The starting design was a 72-residue minibinder with four helices, directed at a PadR-like family transcriptional regulator from Methanobrevibacter.

Target sequence: MDINESLKNEYSKFFRENKVLQHSVNGFSRFLILWTIKHNGKIHGYAIMKEIDEFFGILIDDGSLNKISPSKIYPILNKMEETGLITSNSEIQDNKELKFYEITDKGNFLLEYIRENYLKIKNTSKGSLFFEEFLD

Starting binder sequence: SLEKAFEFLEGFPKELASNNPAAKEFVDNADDSDDDDAVFDFFLSNLDNDDGVKIFLYYNFEFLAFLRERRR

The predicted pose of the binder on its target:
């Protein structure tokens, strides 16, 4: 059927765009996690998940995004610690060992570096046009 | 328009990659990668130059374009 093959071709293009979208979401989520740790100062992993869910609340409620799961966030946090962006420490609360996370000087510098380059792009002709069309 | 935003986003990594072999290799292979950390790892591996952060922000902007497309 010509219609079915046309839809299959659109799905194939859609899969390529989804792969790029997957990388986009993954990159943004890592930035957002680091930002969340900075703004909370000292925070446990379950609270980070809660903050991310709240940040995206409307989008999660309408089905645009999925909640972040423990199986996704904890490997991210471990890798951020391995690269020096955050540190972790353990505390015993109610007979349970709980990890909390804090941003390092390197993590703070990375967030500021991202912000500076965001502003550089926003101030270009193409950047300004993009932001005007997507902000209002 | 949204089409202009997608055209801007599609061209941006190729422009950055034209003078940086590592950036070119990353952009050429990104569509085939299942590595969730690929964008962030490239960024962290390229902190000594501006190409890492620019590619990182480009992928962040792809997310914003996706969110706009889902609006009614």
């Amino acid at each position: 059927m010509d219609i079915n093959e046309s839809l299959k071709n659109e799905y194939s293009k859609f899969f390529r765009e989804n792969k790029v979208l997957q990388h986009s979401v993954n990159g943004f989520s890592r930035f957002l996690i680091l930002w969340t740790i900075k703004h909370n100062g000292k925070i446990h992993g379950y609270a980070i998940m809660k903050e991310i869910d709240e940040f995206f609340g409307i989008l999660i409620d309408d089905g645009s995004l999925n909640k972040i799961s423990p199986s996704k966030i904890y490997p991210i946090l471990n890798k951020m610690e391995e690269t020096g962006l955050i540190t972790s420490n353990s505390e015993i609360q109610d007979n349970k060992e709980l990890k909390f996370y804090e941003i390092t000087d390197k993590g703070n510098f990375l967030l500021e570096y991202i912000r500076e380059n965001y502003l550089k792009i926003k101030n270009t002709s193409k950047g300004s046009l993009f932001f005007e069309e997507f902000l209002d | 328009s949204l089409e202009k935003a997608f055209e801007f986003l599609e061209g941006f990594p190729k422009e950055l990659a034209s003078n940086n072999p590592a950036a070119k290799e990353f952009v050429d292979n990104a569509d085939d990668s299942d590595d969730d950390d690929a964008v962030f790892d490239f960024f962290l591996s390229n902190l000594d130059n501006d190409d890492g952060v620019k590619i990182f922000l480009y992928y962040n902007f792809e997310f914003l374009a996706f969110l706009r497309e889902r609006r009614r």

The binder's helix 4 lay along a largely hydrophobic surface that included target F28, F56, L59 and I121. Helix 3 reached target L85, L110 and Y113 and formed salt bridges with target R30 and K79. Helix 1 rested against target F130 and F134, while helix 2 and the following loop met target H23.

All structures and effects on binding described here were computed by a model, and none was measured. Each step altered the reference, the best design up to that point, and was compared with it. Substitutions always refer to the binder.

## Step 1: F61L

In helix 4, F61 packed against target I121, F130 and F131. Replacing it with leucine left predicted binding essentially unchanged, and the reference stayed. L61 kept target F130 and F131 and exchanged I121 for Y118, suggesting that this patch accepted aliphatic as well as aromatic side chains.

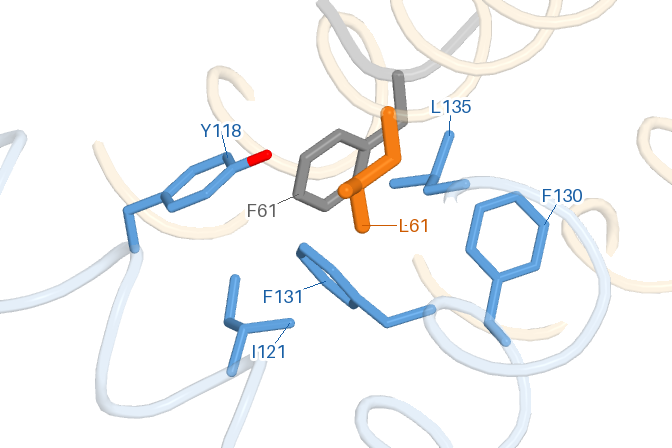
F61L near target Y118, I121, F130 and F131, with the old side chain gray, the new one orange and target residues blue. These views use one predicted model apiece and draw its polar contacts as dashes; the text counts only contacts that most of the models share.

## Step 2: D37Y

D37, in helix 3, formed salt bridges with target R30 and K79. With tyrosine in its place, computed binding went down sharply, and the change was discarded. The model could not place the binder with confidence. A bulky, neutral ring was probably a poor replacement for a carboxylate between two positive charges.

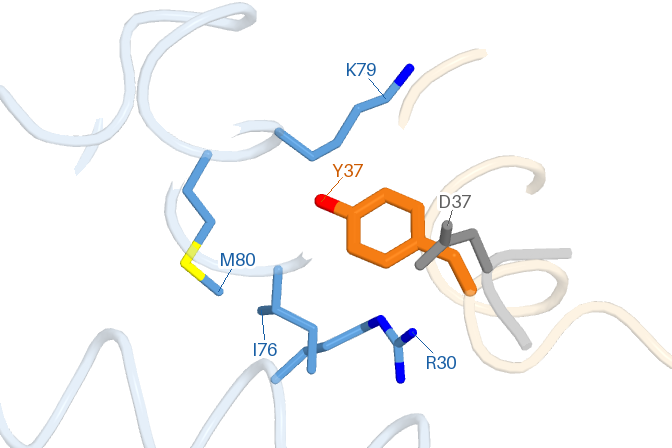
D37Y with target R30, I76, K79 and M80.

## Step 3: F66Y and L67F

Two neighbors in helix 4 changed together: F66, which touched target L21, and L67, which touched target L59. Predicted binding was much stronger, and this variant became the reference.

Y66 packed against target F15, L59 and S64 and hydrogen-bonded to both S64 and the backbone of target Y11. F67 retained target L59 and added F55. The hydroxyl may have anchored one ring while the other covered more hydrophobic surface, but their separate contributions were not resolved.

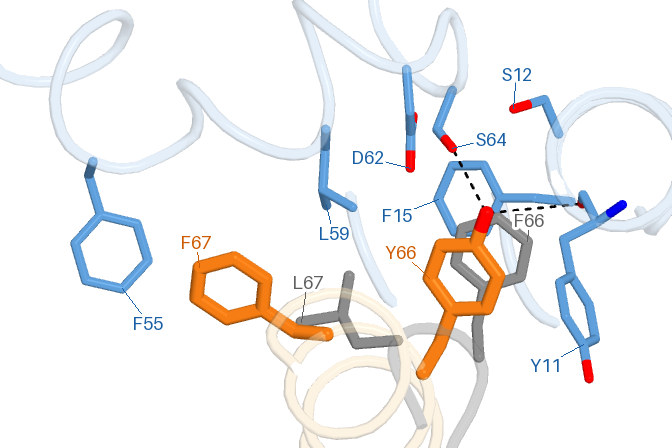
F66Y and L67F with target Y11, F15, F55, L59 and S64.

## Step 4: A30I

A30, in helix 2, made a backbone hydrogen bond to target H23. Isoleucine here was computed to be favorable and was carried forward. I30 preserved the bond and also packed against the histidine, although binder Y59 lost its contact with that residue. The larger side chain likely covered surface that a methyl group could not reach.

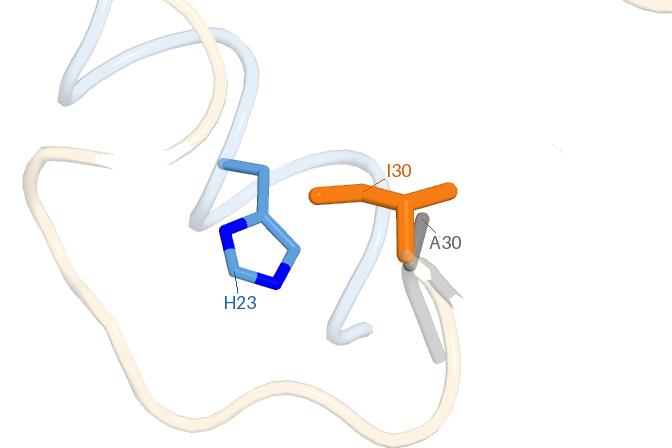
A30I beside target H23.

## Step 5: D36E and V39A

The loop residue D36 packed against target N26 and hydrogen-bonded to it, while V39 in helix 3 lay against target H23 and G27. The double substitution underperformed badly in silico and was dropped.

E36 gained a salt bridge with target K72 but lost the hydrogen bond, and A39 only grazed valine's former partners. Either loss could have outweighed the new charge pair.

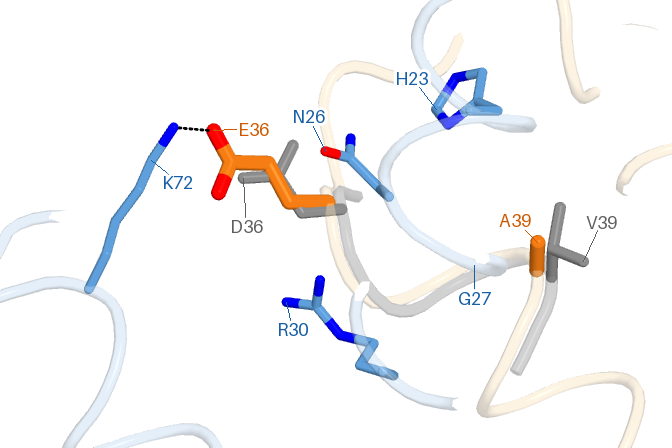
D36E and V39A with target H23, N26, G27 and K72.

## Step 6: A5G

The methyl group of A5, in helix 1, sat against target F130 and F134. Glycine was predicted to weaken binding greatly, so alanine remained. G5 had only a marginal contact with target F134. Glycine both removes a side chain and makes a helix more flexible, and either effect may have loosened this part of the interface.

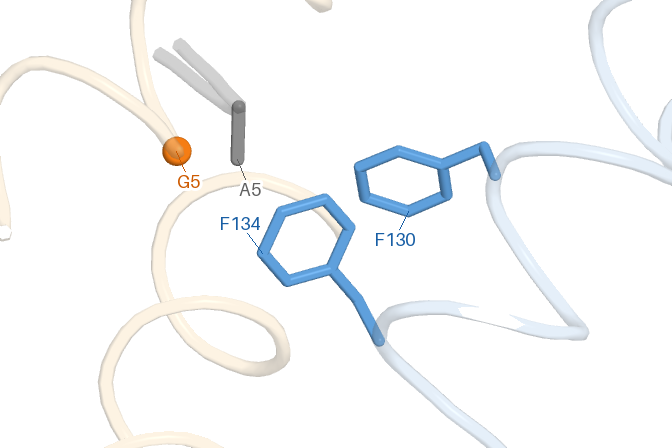
A5G beside target F130 and F134.

## Step 7: F6W and F40Q

F6 in helix 1 contacted target F14 and L21, and F40 in helix 3 contacted target R30 and L85. Changing both was computed to be highly unfavorable, and neither change was kept. No reliable binding arrangement emerged. Tryptophan may have crowded the first site, or polar glutamine may have filled the second poorly.

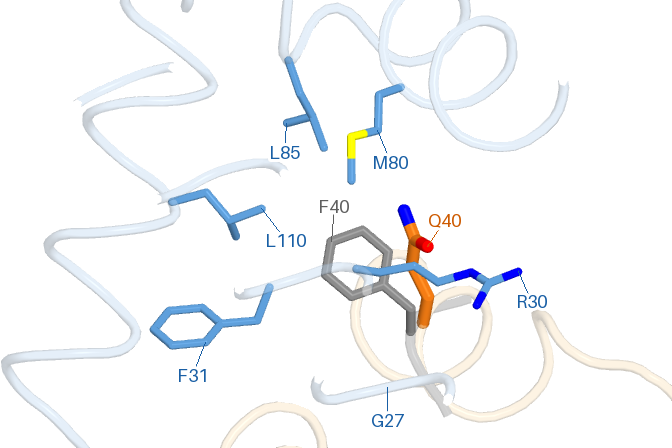
F40Q with target R30, F31, L85 and L110.

## Step 8: I30H and V53N

I30 rested on target H23 and bonded to it through the backbone, while V53 in helix 4 packed against target Y113, I114 and N117. With histidine and asparagine at these positions, predicted binding was far weaker, and the reference stood. The modelled complex was too uncertain to interpret. Both substitutions put polar groups where hydrocarbon had packed, so either might have been responsible.

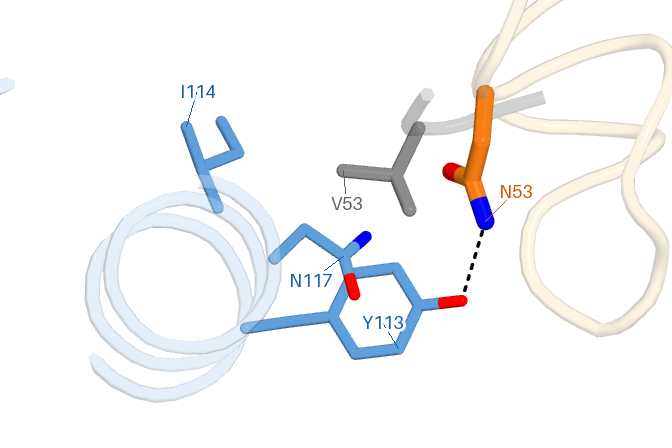
V53N with target Y113, I114 and N117.

## Step 9: V39A and F63Y

V39 touched target H23 and G27, and F63 in helix 4 was surrounded by target F15, S24, V25, F28, F56 and L59. Computed binding fell steeply for this pair, which was rejected.

The model found no trustworthy placement. Burying a hydroxyl in a mostly nonpolar pocket could be costly, but V39A had also been present in step 5, so the loss could not be assigned to tyrosine.

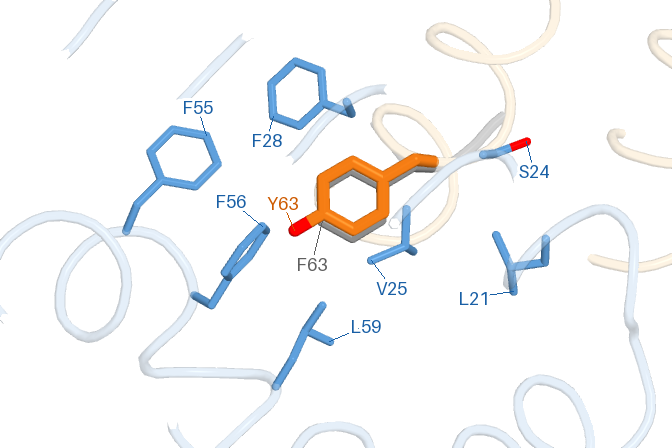
F63Y among target S24, V25, F28, F56 and L59.

## Step 10: L64V

L64, in helix 4, packed against target F28. The valine variant underperformed by a wide margin in silico and was set aside. V64 touched target L135 instead, and binder F63 lost contact with target F15. Valine is shorter than leucine and less suited to helices, which may have disturbed the neighboring packing.

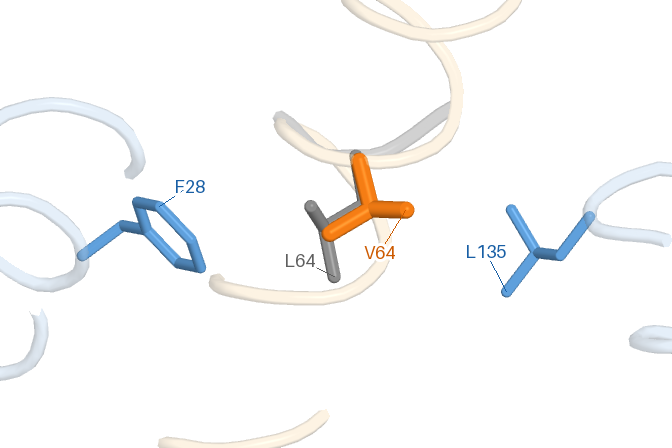
L64V with target F28 and L135.

## Step 11: A38L and F56Y

A38 in helix 3 scarcely reached target H23, while binder F56 in helix 4 packed against target G27 and I114. Together, the substitutions were predicted to strengthen binding, and both entered the reference.

L38 now packed against target H23. Y56 kept both earlier contacts and added a hydrogen bond to the backbone of target G27. Each plausibly extended the interface while preserving the fit, though neither was tested alone.

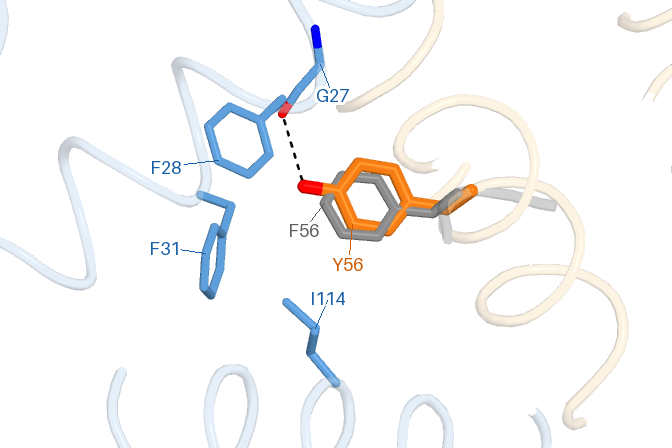
F56Y with target G27, F28, F31 and I114.

## Step 12: D50E

D50, in helix 4, hydrogen-bonded to target Y113 and formed a salt bridge with target K120. Glutamate performed about equally in silico and was not adopted. E50 kept the salt bridge but lost the hydrogen bond, suggesting that this bond contributed little or was offset by small shifts nearby.

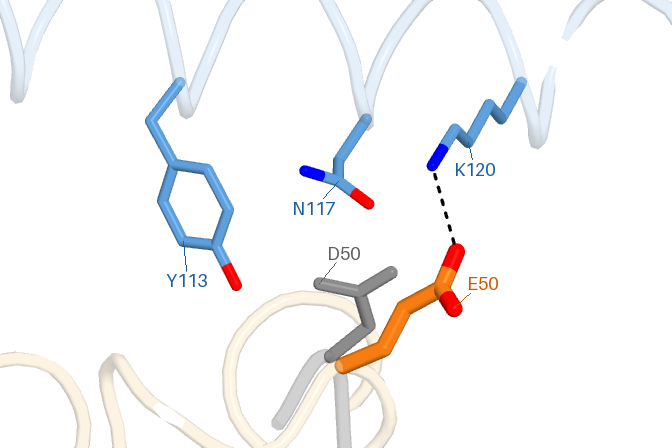
D50E with target Y113, N117 and K120.

## Step 13: E69A

E69, in helix 4, only brushed target Y11. Alanine made no appreciable difference to computed binding, and the reference was retained. A69 had no consistent contact with the target, as expected for a position at the margin of the interface.

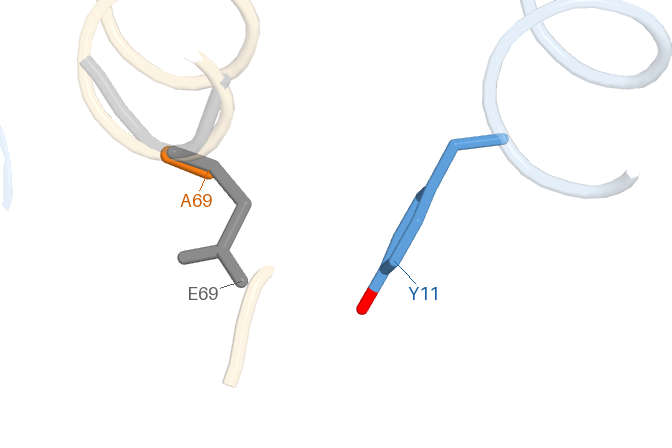
E69A near target Y11.

## Step 14: L57F

L57, in helix 4, packed against target N117, Y118 and I121. Phenylalanine was predicted to weaken binding substantially, so leucine stayed.

F57 kept all three partners and added target I114, but binder L38 and F40 lost their contacts with target H23 and L85, respectively. The larger ring may have shifted the binder, gaining local contact at the expense of helix 3.

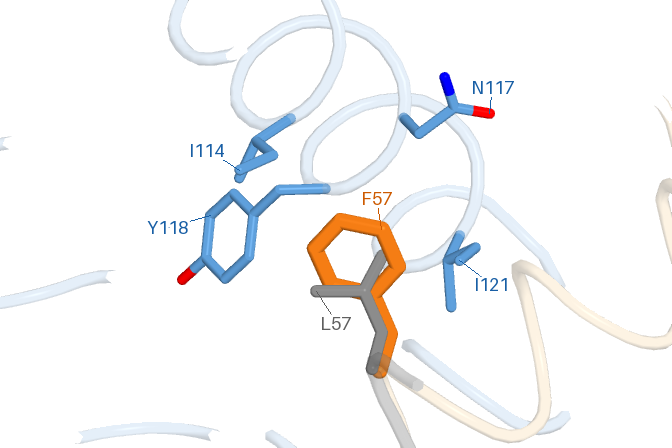
L57F with target I114, N117, Y118 and I121.

## Step 15: D31E

D31, in helix 2, lay just within reach of target K19 and V20. Predicted binding held steady with glutamate, leaving the reference as it was. E31 packed against target V20 but formed no salt bridge with K19, so the extra length apparently added little.

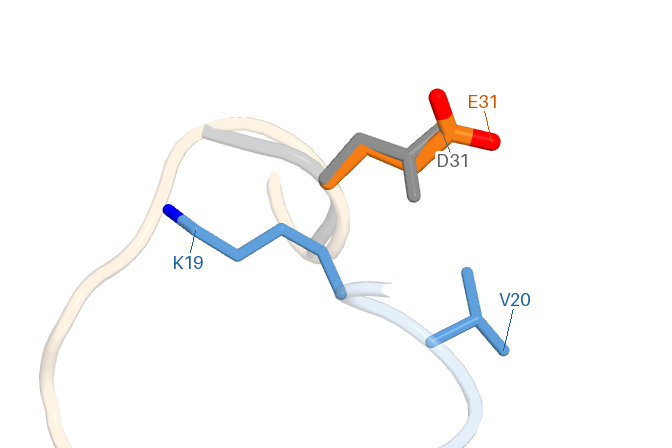
D31E near target K19 and V20.

## Step 16: D35E and V53S

The loop residue D35 made only glancing contact with target H23, whereas V53 packed against target Y113, I114 and N117. This combination was computed to be strongly unfavorable and was discarded.

E35 remained peripheral. S53 packed against target Y113 and hydrogen-bonded to it, but lost the other two partners. Together with step 8, this suggested a need for nonpolar packing at binder position 53, although both steps included a second substitution.

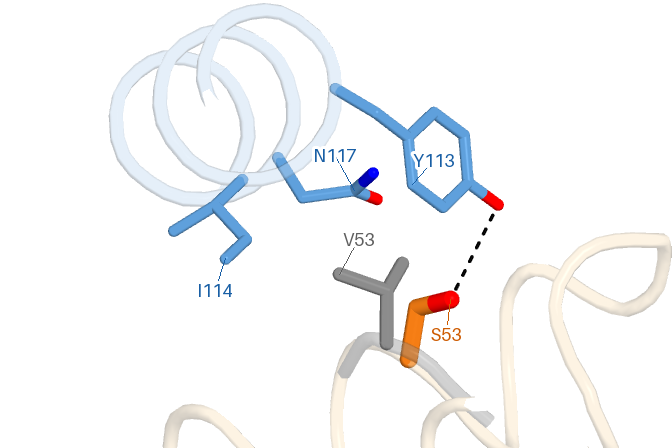
V53S with target Y113, I114 and N117.

## Step 17: F67V

F67 lay against target F55 and L59. Computed binding went down with valine, and phenylalanine was retained. V67 lost target F55 and hardly touched L59, so this patch probably required a side chain with more reach.

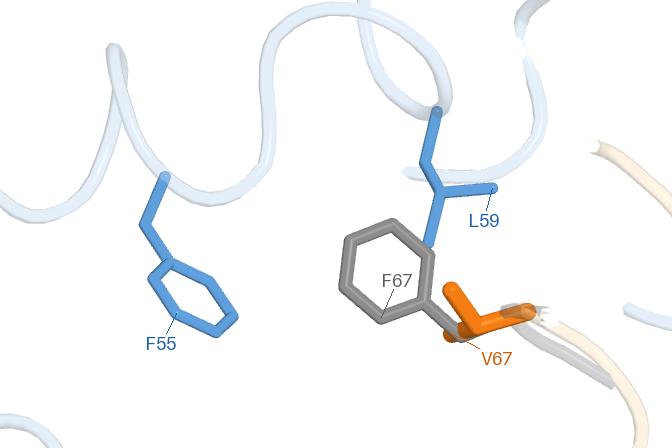
F67V beside target F55 and L59.

## Step 18: Y59N

Binder Y59, in helix 4, packed against target V20 and made a backbone hydrogen bond to target S24. The asparagine variant outperformed the reference in silico and replaced it.

N59 kept the bond and packed against target S24. Binder F63 also gained a backbone hydrogen bond to that serine, and I30 took over the contact with target V20, while D50 lost its bonds to target Y113 and K120. Removing the bulky ring may have let helix 4 settle more snugly against the serine.

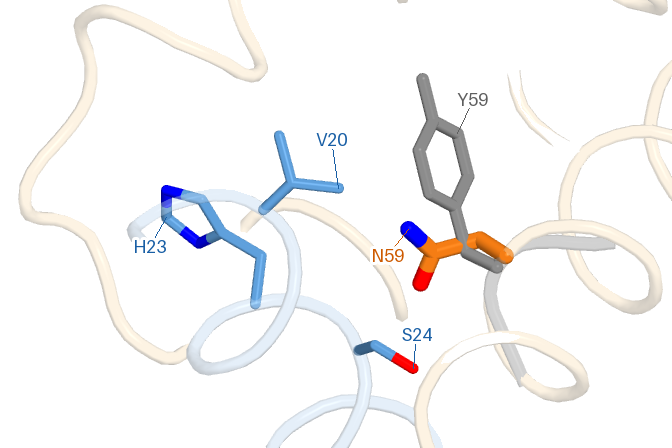
Y59N with target V20, H23 and S24.

## Step 19: A5G and E69A

A5 packed against target F130 and F134, while E69 had no persistent target contact. Predicted binding was much weaker with both replaced, and the reference was kept.

G5 barely met the two rings, A69 stayed clear of the target, and binder F6 lost contact with target F14 and L21. Glycine was the likely cause, given the separate results in steps 6 and 13.

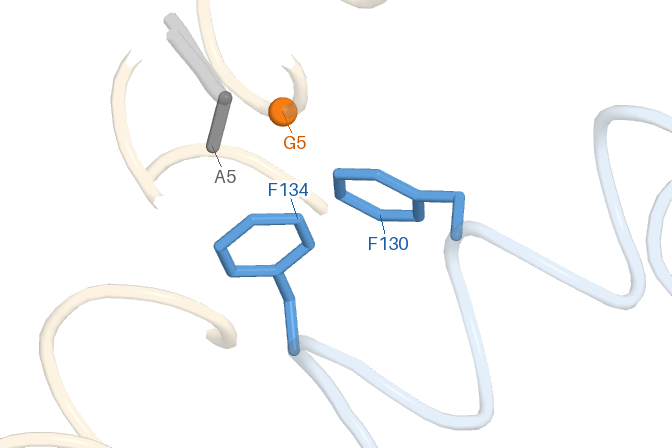
A5G with target F130 and F134.

## The resulting design

The best design came from step 18 and carried A30I, A38L, F56Y, Y59N, F66Y and L67F. Its predicted binding was much stronger than that of the starting design, and its interface was modelled with confidence.

Final binder sequence: SLEKAFEFLEGFPKELASNNPAAKEFVDNIDDSDDDDLVFDFFLSNLDNDDGVKIYLYNNFEFLAYFRERRR

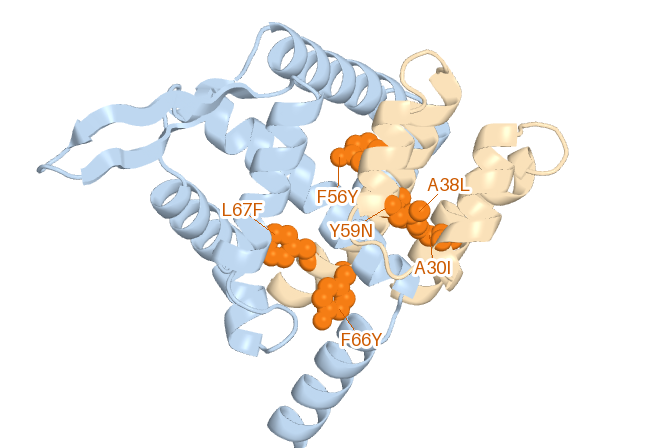
The final complex, with the target pale blue, the binder pale orange and side chains that differ from the start as orange spheres.

Against this target, the predictions favored a closely fitted, mostly hydrophobic helix 4. Binder F63 occupied the pocket around target F28, with leucines at 57 and 64, phenylalanine or leucine at 61, and probably a nonpolar residue at 53. A large ring at 67 covered target F55 and L59, while the smaller asparagine suited position 59. Tyrosines at 56 and 66, each introduced as part of a pair, placed hydroxyls within reach of the target backbone.

Elsewhere, the predictions favored aspartate at binder position 37 facing target R30 and K79, alanine at 5 against target F130 and F134, and aliphatic side chains at 30, 38 and 39 around target H23. Binder positions 31, 50 and 69 tolerated the changes tried.

The substitutions to avoid, by these calculations, were glycine at 5, tyrosine at 37, phenylalanine at 57, and valine at 64 or 67. Paired changes also argued, less directly, against shrinking V39 or making positions 40, 53 and 63 more polar.